# Binder design review: IS200/IS605 family transposase

The target is an IS200/IS605 family transposase.

Target sequence: TMFYNIKLSILFCVNNLVGAIKADLETFIREIADKMEAKIESLEIQPDHIHLLVSAPPRYSPANLINAFKGATSKRLRNKYPYLKSLPSMWTKTYYVGTAGNVSAEVIKRYIEECQG

Starting minibinder sequence: MIKRKSREFVVKPKNQKQIDEIINSVMELYREYRDKYGANIYWFISDKTVRVIVEADEELIEEFFKKIKKATRKILRQ

Co-folded model of the target and the binder:
Amino acid sequence: TMFYNIKLSILFCVNNLVGAIKADLETFIREIADKMEAKIESLEIQPDHIHLLVSAPPRYSPANLINAFKGATSKRLRNKYPYLKSLPSMWTKTYYVGTAGNVSAEVIKRYIEECQG
Amino acid sequence: MIKRKSREFVVKPKNQKQIDEIINSVMELYREYRDKYGANIYWFISDKTVRVIVEADEELIEEFFKKIKKATRKILRQ
């Protein structure tokens, strides 16, 4: 099966991806990827966002992957950490998609902070 | 002595289907450039707005930017 590499970034609505939630999120992401027959080549979890380098089957678009990760992690985290259910959404509506290669976290962070204009 | 440059533009696709088409179509065009030129494309999606950022070596950025912009606009005309 042919695969393609893609960088994805999604933003968590609270600045709280630390400790137990961080560990659970990593586990959940790897399980979701396995179910989609995708491979996580790199996973970086920051308190307010994550970066993934994913090798995925071509049948899944970047949006398909984003929606799968956001949807499934939101459900599982809110189930395990009920206080997250008080949020209107766990992940923001925004997401970042990039081609493989060196990705500047600084560039992504800048656009997250500046994208109100 | 090779400097990296970035350029960007913003588009407002009608719906998620157009967003997916933009990313998918441009990813295929990108294959011509990734290994030869070290070029990168990023899409920042916020609701119905897509910010397209291209990054490449200074000597290549203008040609690369024109190609990506043309391909994106073609999708939006459909």

All structures and binding effects described here come from computational prediction, not from measurement.

## The first helix and the pairing strand

Step 1 changes the binder's Asn24 to Phe. Asn24, in the first helix, only grazes the target's Ser61 and Pro62. Once this edit is made, the predicted interaction is severely undermined. The variant has no reliable docked position, so the cause is uncertain, but a large ring may not fit where a small polar group sat.

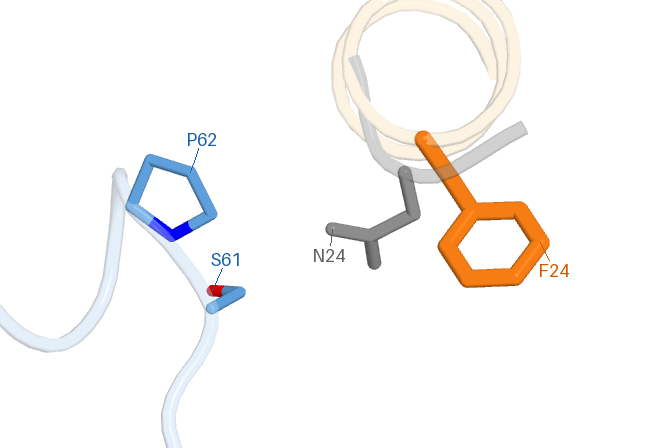
Asn24 to Phe, laid onto the earlier pose near Ser61 and Pro62, with the old side chain gray, the new one orange and target residues blue. These views use one predicted model apiece and draw its polar contacts as dashes; only those that persist from model to model count as bonds in the text.

Step 2 changes Asp20 to Lys in the same helix and Phe44 to Leu in the second strand, which pairs with the target. Asp20 brushes target Ser61 and Ala63, while Phe44 lies against target Thr94, Tyr96, Tyr111, Ile112 and Cys115. The change is predicted to hurt binding. Lys20 makes only glancing contact, and Leu44 reaches just Tyr111 and Glu114. Binder Asn24 gains a hydrogen bond to Ser61, but those from Glu8 to target Tyr111 and Gln16 to target Tyr95 disappear. Leucine probably fills this aromatic patch less well, though the lysine may share the blame.

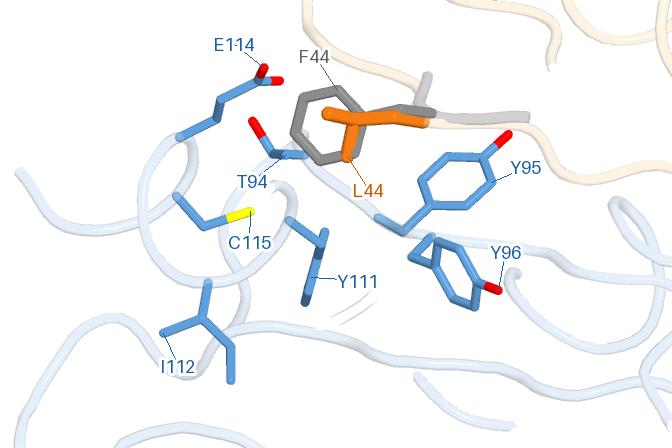
Phe44 to Leu, with target Thr94, Tyr96, Tyr111, Ile112, Glu114 and Cys115.

Step 3 changes Tyr42 to His on the pairing strand, where the tyrosine rests on target Tyr96 and Val103. In predicted binding, the variant is improved, and it becomes the baseline. His42 keeps both contacts and adds a hydrogen bond to Tyr96, although binder Phe44 loses touch with Cys115. The smaller ring likely places a polar atom where Tyr96 can use it.

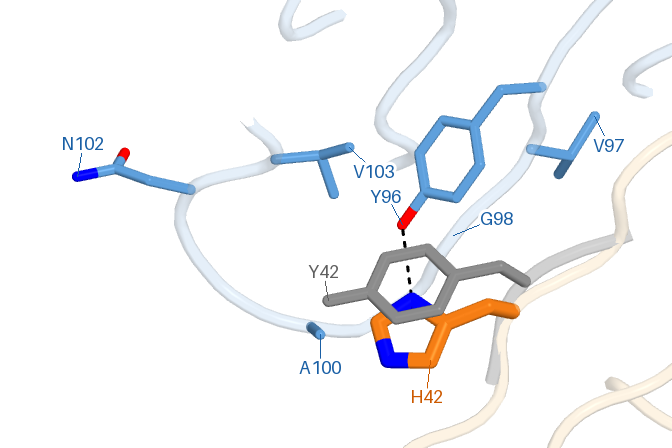
Tyr42 to His, with target Tyr96, Gly98 and Val103.

Step 4 changes Asn24 to Asp and Ile45 to Val. Asn24 sits loosely by target Ser61 and Pro62, and Ile45 both pairs through its backbone with target Tyr95 and packs against it. Relative to the baseline, predicted binding improves, and both edits are carried forward. Asp24 nestles against Ser61 and Ala63, hydrogen bonding to the serine and to the alanine's backbone. Val45 keeps the isoleucine's contacts, while binder Ile23 and Met27 gain packing on Tyr95 and Pro62, respectively. Carboxylates suit the exposed backbone NH groups at the start of a helix, where Ala63 lies, so Asp24 is a plausible contributor, though it is not tested alone.

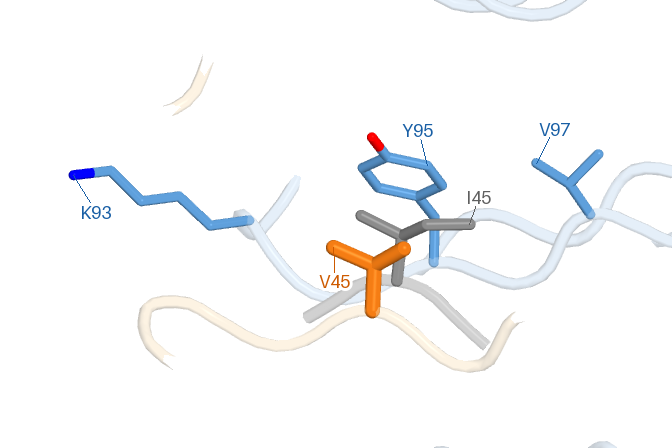
Ile45 to Val, with target Lys93, Tyr95 and Val97.

Step 5 changes Tyr30 to Trp and Arg31 to Gln, further along the first helix. These residues lean on target Thr99 and Tyr4, respectively. The model predicts essentially unaltered binding, and the baseline stays. Trp30 still covers Thr99, while Gln31 only skims Tyr4. Either ring seems to serve at position 30, and the arginine's contact may matter little.

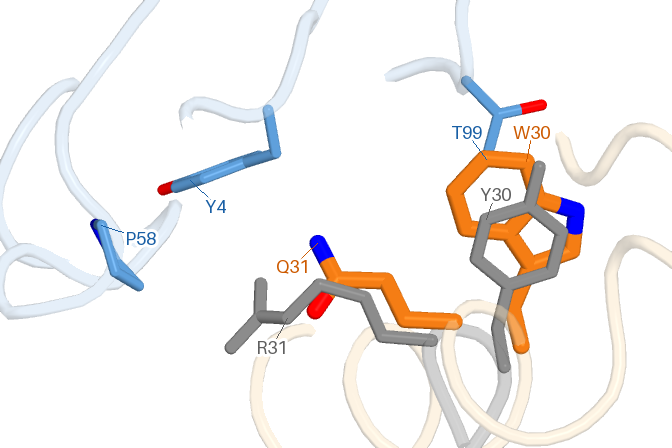
Tyr30 to Trp and Arg31 to Gln, with target Tyr4, Pro58 and Thr99.

Step 6 changes Asp24 to Ser and Trp43 to Tyr. Asp24 hydrogen bonds to target Ser61 and Ala63, and Trp43 pairs with and packs against target Val97. With these edits made, the computed interaction is undermined, and neither is kept. Tyr43 retains the tryptophan's contacts, but Ser24 hardly reaches Ser61, and binder Gln16 loses its bond to Tyr95. The shorter, uncharged serine is the likelier cause.

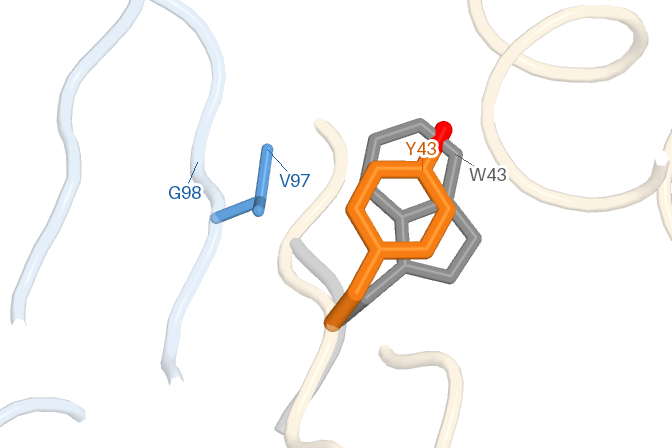
Trp43 to Tyr, with target Val97 and Gly98.

## The sheet and its neighbouring helix

Step 7 changes Glu8 to Lys in the first strand and Val45 back to Ile. Glu8 has no lasting target contact in this baseline, and Val45 pairs with target Tyr95. The change is predicted to be neutral for binding and is not adopted. Lys8 also stays free, and Ile45 pairs as valine does, though packing from binder Ile23 to Tyr95 and binder Asp47 to Lys93 is lost. Either β-branched residue appears acceptable, which points further toward Asp24 as the source of the gain in step 4.

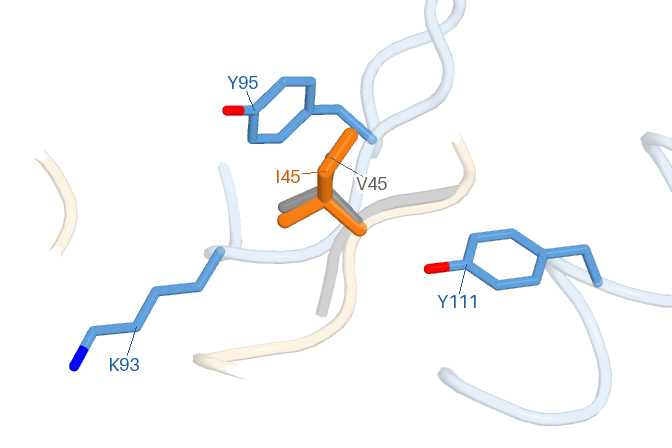
Val45 to Ile, with target Lys93, Tyr95 and Tyr111.

Step 8 changes Ile19 to Leu in the first helix and Glu55 to Phe in the third strand. The old residues only brush target Tyr95 and Asn102, respectively. In predicted binding, the variant is heavily impaired and is set aside. Leu19 remains marginal and Phe55 finds no steady partner, yet the binder shifts, losing the Gln16 bond to target Tyr95, the Asp24 bond to target Ala63 and the Asp47 contact with target Lys93. The edited residues' own contacts do not explain the shift.

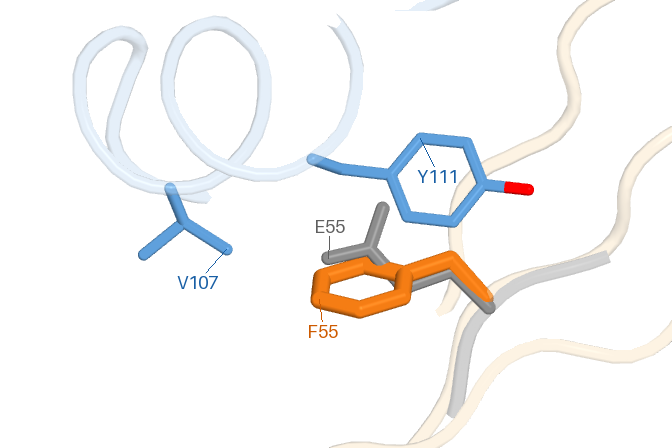
Glu55 to Phe, with the old binder laid onto the new pose near target Val107 and Tyr111.

Step 9 changes Asn40 to Glu and Ser46 to Asn, at opposite ends of the pairing strand. Asn40 hydrogen bonds to target Thr99, and Ser46 touches target Cys115. Against the baseline, predicted binding is about unchanged, so neither edit is kept. Glu40 preserves the Thr99 bond, Asn46 bonds to Thr94, and binder Asp47 gains a backbone bond with Lys93. Extra hydrogen bonds at the edge of an interface may do little more than replace those to water.

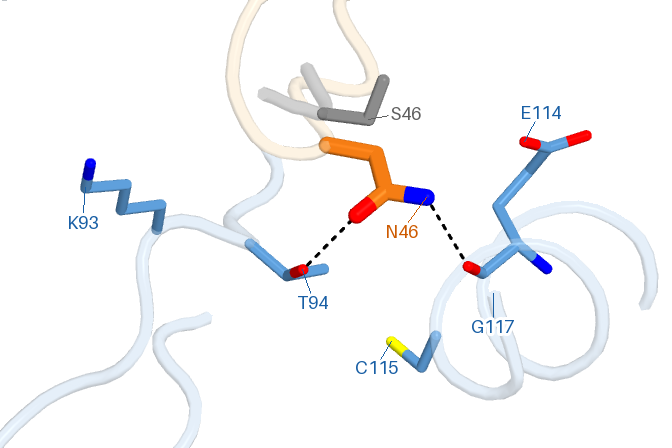
Ser46 to Asn, with target Lys93, Thr94 and Cys115.

Step 10 changes Arg51 to Phe and Glu55 to Leu, both in the third strand. Arg51 lies against target Tyr111, and Glu55 is barely in reach of target Asn102. The model predicts greatly impaired binding, and the baseline stands. No dependable pose emerges. Replacing both charged residues with hydrophobic ones may disturb this face of the sheet, but their effects cannot be separated.

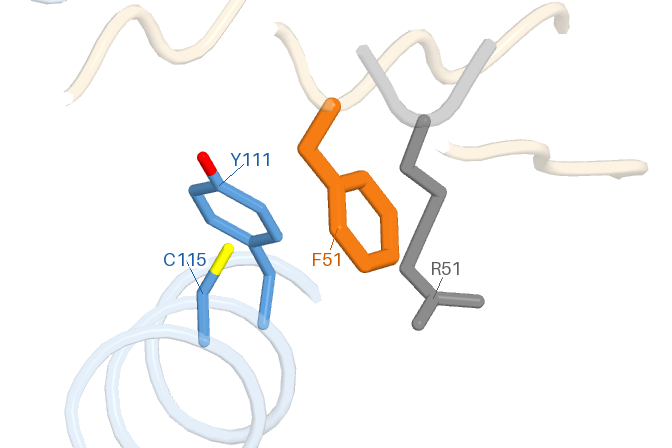
Arg51 to Phe, with target Tyr111 and Cys115.

## Along the target strand from Tyr95 to Thr99

Step 11 changes Ile23 to Glu and Ile41 to Val. Ile23 packs from the helix onto target Pro62, Tyr95 and Val97, while Ile41 uses its backbone to bond with target Thr99. Once these edits are made, the predicted interaction is preserved, and the baseline is retained. Val41 keeps the backbone bonds, and Glu23 touches only Tyr95, now with a hydrogen bond. Binder His42 and Trp43 gain packing on Gly98 and Pro62, while Gln16, Asp20 and Asp24 lose their links to Tyr95, Ala63 and Ser61, respectively. Gains and losses apparently balance.

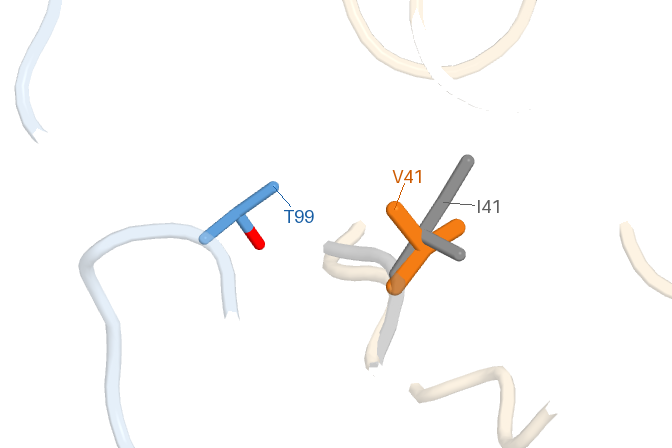
Ile41 to Val, with target Thr99.

Step 12 changes Ile19 to Phe and Phe44 to Met. Ile19 grazes target Tyr95, and Phe44 sits against target Tyr96 and Tyr111. The change is predicted to hurt binding badly and is dropped. The model cannot place this variant with confidence. As in step 2, removing the ring at position 44 may cost packing against the tyrosines, though a bulky Phe19 could also disrupt the helix's fit.

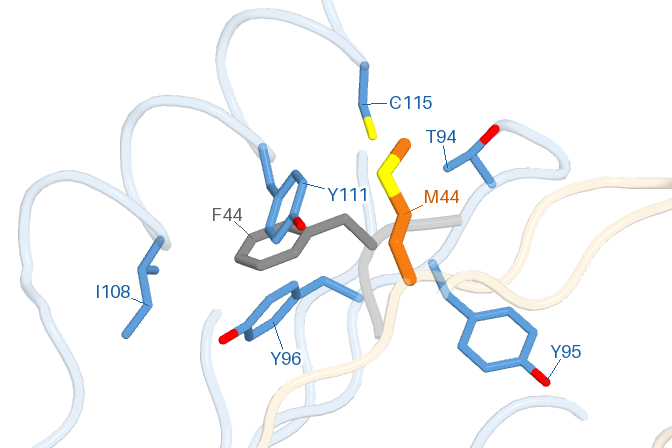
Phe44 to Met, with target Tyr95, Tyr96, Ile108 and Tyr111.

Step 13 changes Ile41 to Trp and Ser46 to Ala. Ile41 makes backbone bonds to target Thr99, and Ser46 contacts target Cys115. In predicted binding, the variant is severely impaired, so the baseline holds. Trp41 lies against Thr99 without those bonds, and Ala46 only skims Thr94. Binder Gln16 and His42 also lose their links to Tyr95 and Val103. Since valine at position 41 preserves the pairing, tryptophan's bulk probably pries this end of the strand away.

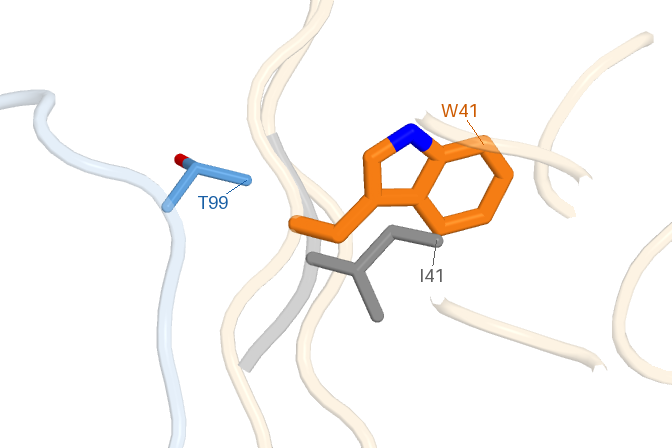
Ile41 to Trp, with target Thr99.

Step 14 changes Tyr30 to Arg and His42 to Leu. Tyr30 covers target Thr99, while His42 bonds to target Tyr96 and packs against it and Val103. Compared with the baseline, predicted binding deteriorates sharply, and both edits are discarded. There is no trustworthy pose to inspect. Leucine's side chain cannot hydrogen bond and arginine lacks a ring, so either loss could contribute.

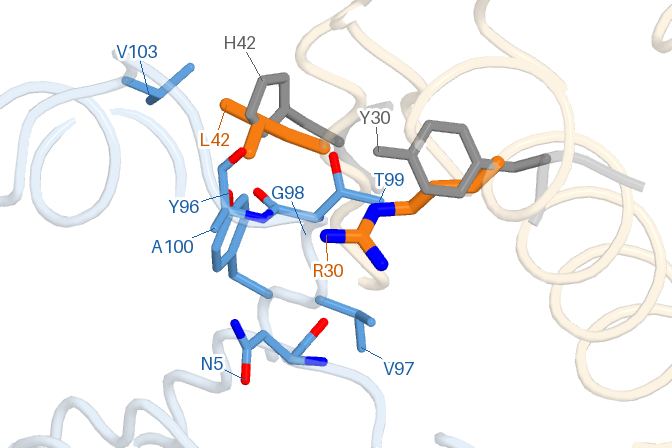
His42 to Leu and Tyr30 to Arg, laid onto the earlier pose near target Tyr96, Thr99 and Val103.

## The helix face and the sheet face

Step 15 changes Gln16 to Met and Met27 to Val, both in the first helix. Gln16 hydrogen bonds to target Tyr95, and Met27 spans target Tyr4, Ile6, Pro62 and Thr99. The model predicts impaired binding, and neither edit is kept. Met16 merely brushes Tyr95, and Val27 retains only Pro62. Valine is probably too short for this patch and is less suited to a helix, although the lost hydrogen bond may also count.

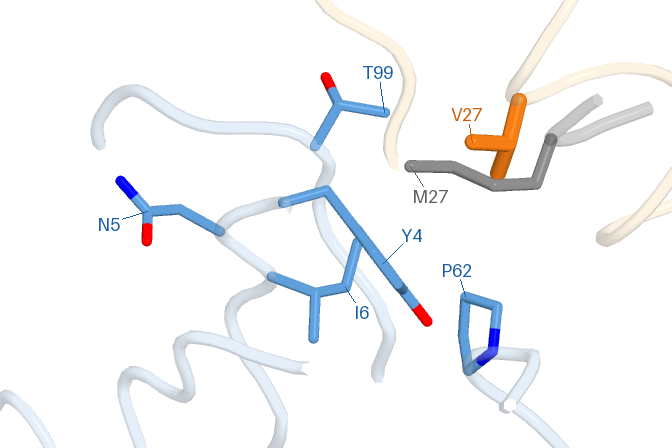
Met27 to Val, with target Tyr4, Ile6, Pro62 and Thr99.

Step 16 changes His42 to Asn and Trp43 to Ile. His42 bonds to target Tyr96 and touches Val103, while Trp43 pairs with and packs against target Val97. With these edits made, the predicted interaction is strengthened, and the variant becomes the baseline. Asn42 keeps the Tyr96 bond and packing but leaves Val103, and Ile43 keeps only the backbone pairing. Binder Ile41 now packs on Thr99, while Ile23 leaves Pro62. Smaller side chains, including the strand-favoring isoleucine, may let the strands sit together better, but the contacts do not clearly explain the gain or assign it to either edit.

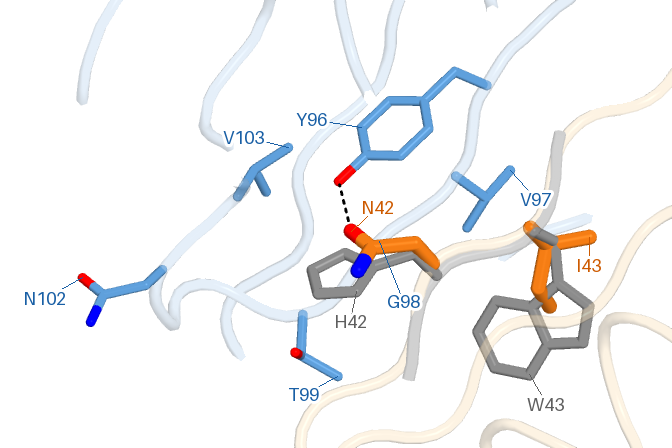
His42 to Asn and Trp43 to Ile, with target Tyr96, Val97, Thr99 and Val103.

Step 17 changes Glu8 to Arg and Glu55 to Met. Neither glutamate has a steady target contact in this baseline. The change is predicted to be neutral for binding and is not adopted. Arg8 hydrogen bonds to target Tyr111, and Met55 stays free. This peripheral bond seems to add little, and the tolerance of methionine suggests that losing the charge at position 55 does not alone explain steps 8 and 10.

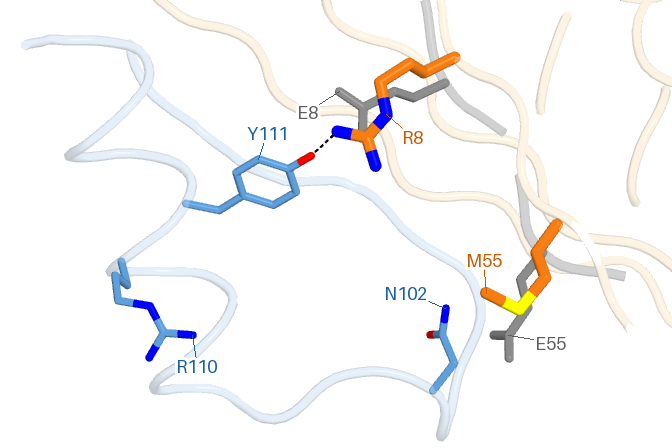
Glu8 to Arg and Glu55 to Met, with target Asn102, Arg110 and Tyr111.

## What the target wants

The best design is that of step 16, with Asp24, Asn42, Ile43 and Val45 differing from the start. Its interface is modelled with confidence, and its predicted binding is far better than that of the starting design.

Final sequence: MIKRKSREFVVKPKNQKQIDEIIDSVMELYREYRDKYGANINIFVSDKTVRVIVEADEELIEEFFKKIKKATRKILRQ

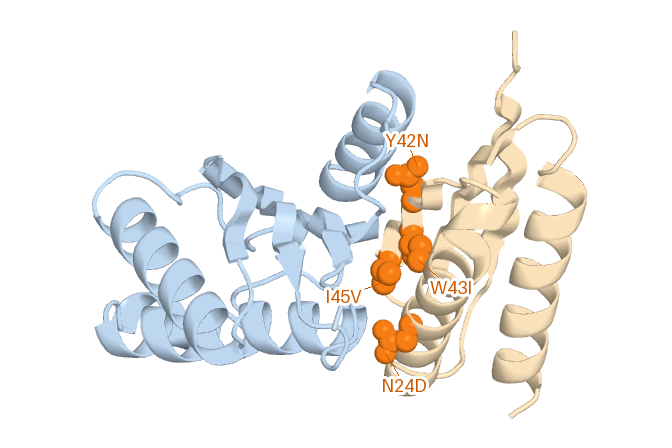
The final complex, with the target pale blue, the binder pale orange and side chains that differ from the start as orange spheres.

The predictions favor a binder strand whose positions 41, 43 and 45 pair through the backbone with target Thr99, Val97 and Tyr95. β-branched residues suit these sites, with Ile or Val at 41 and 45 and Ile at 43. Between them, the favored side chains are a compact polar one at 42, Asn or His, to bond with target Tyr96, and Phe at 44 against target Tyr96 and Tyr111.

On the binder's helix, the predictions favor Asp24 facing target Ser61 and Ala63, a long hydrophobic Met27 over target Pro62 and Thr99, and an aromatic residue at 30. Gln16, bonded to target Tyr95, is worth keeping, though step 11 tolerates losing that bond. Positions 8, 31, 40 and 46 accept other polar residues with no predicted gain.

The predictions argue against large rings at 24 or 41, shortening Met27, removing the ring at 44 and putting a nonpolar residue at 42. They also advise caution with Ile19 and Arg51. Of these warnings, only the one against Phe24 rests on an isolated edit, and the rest are inferred from pairs.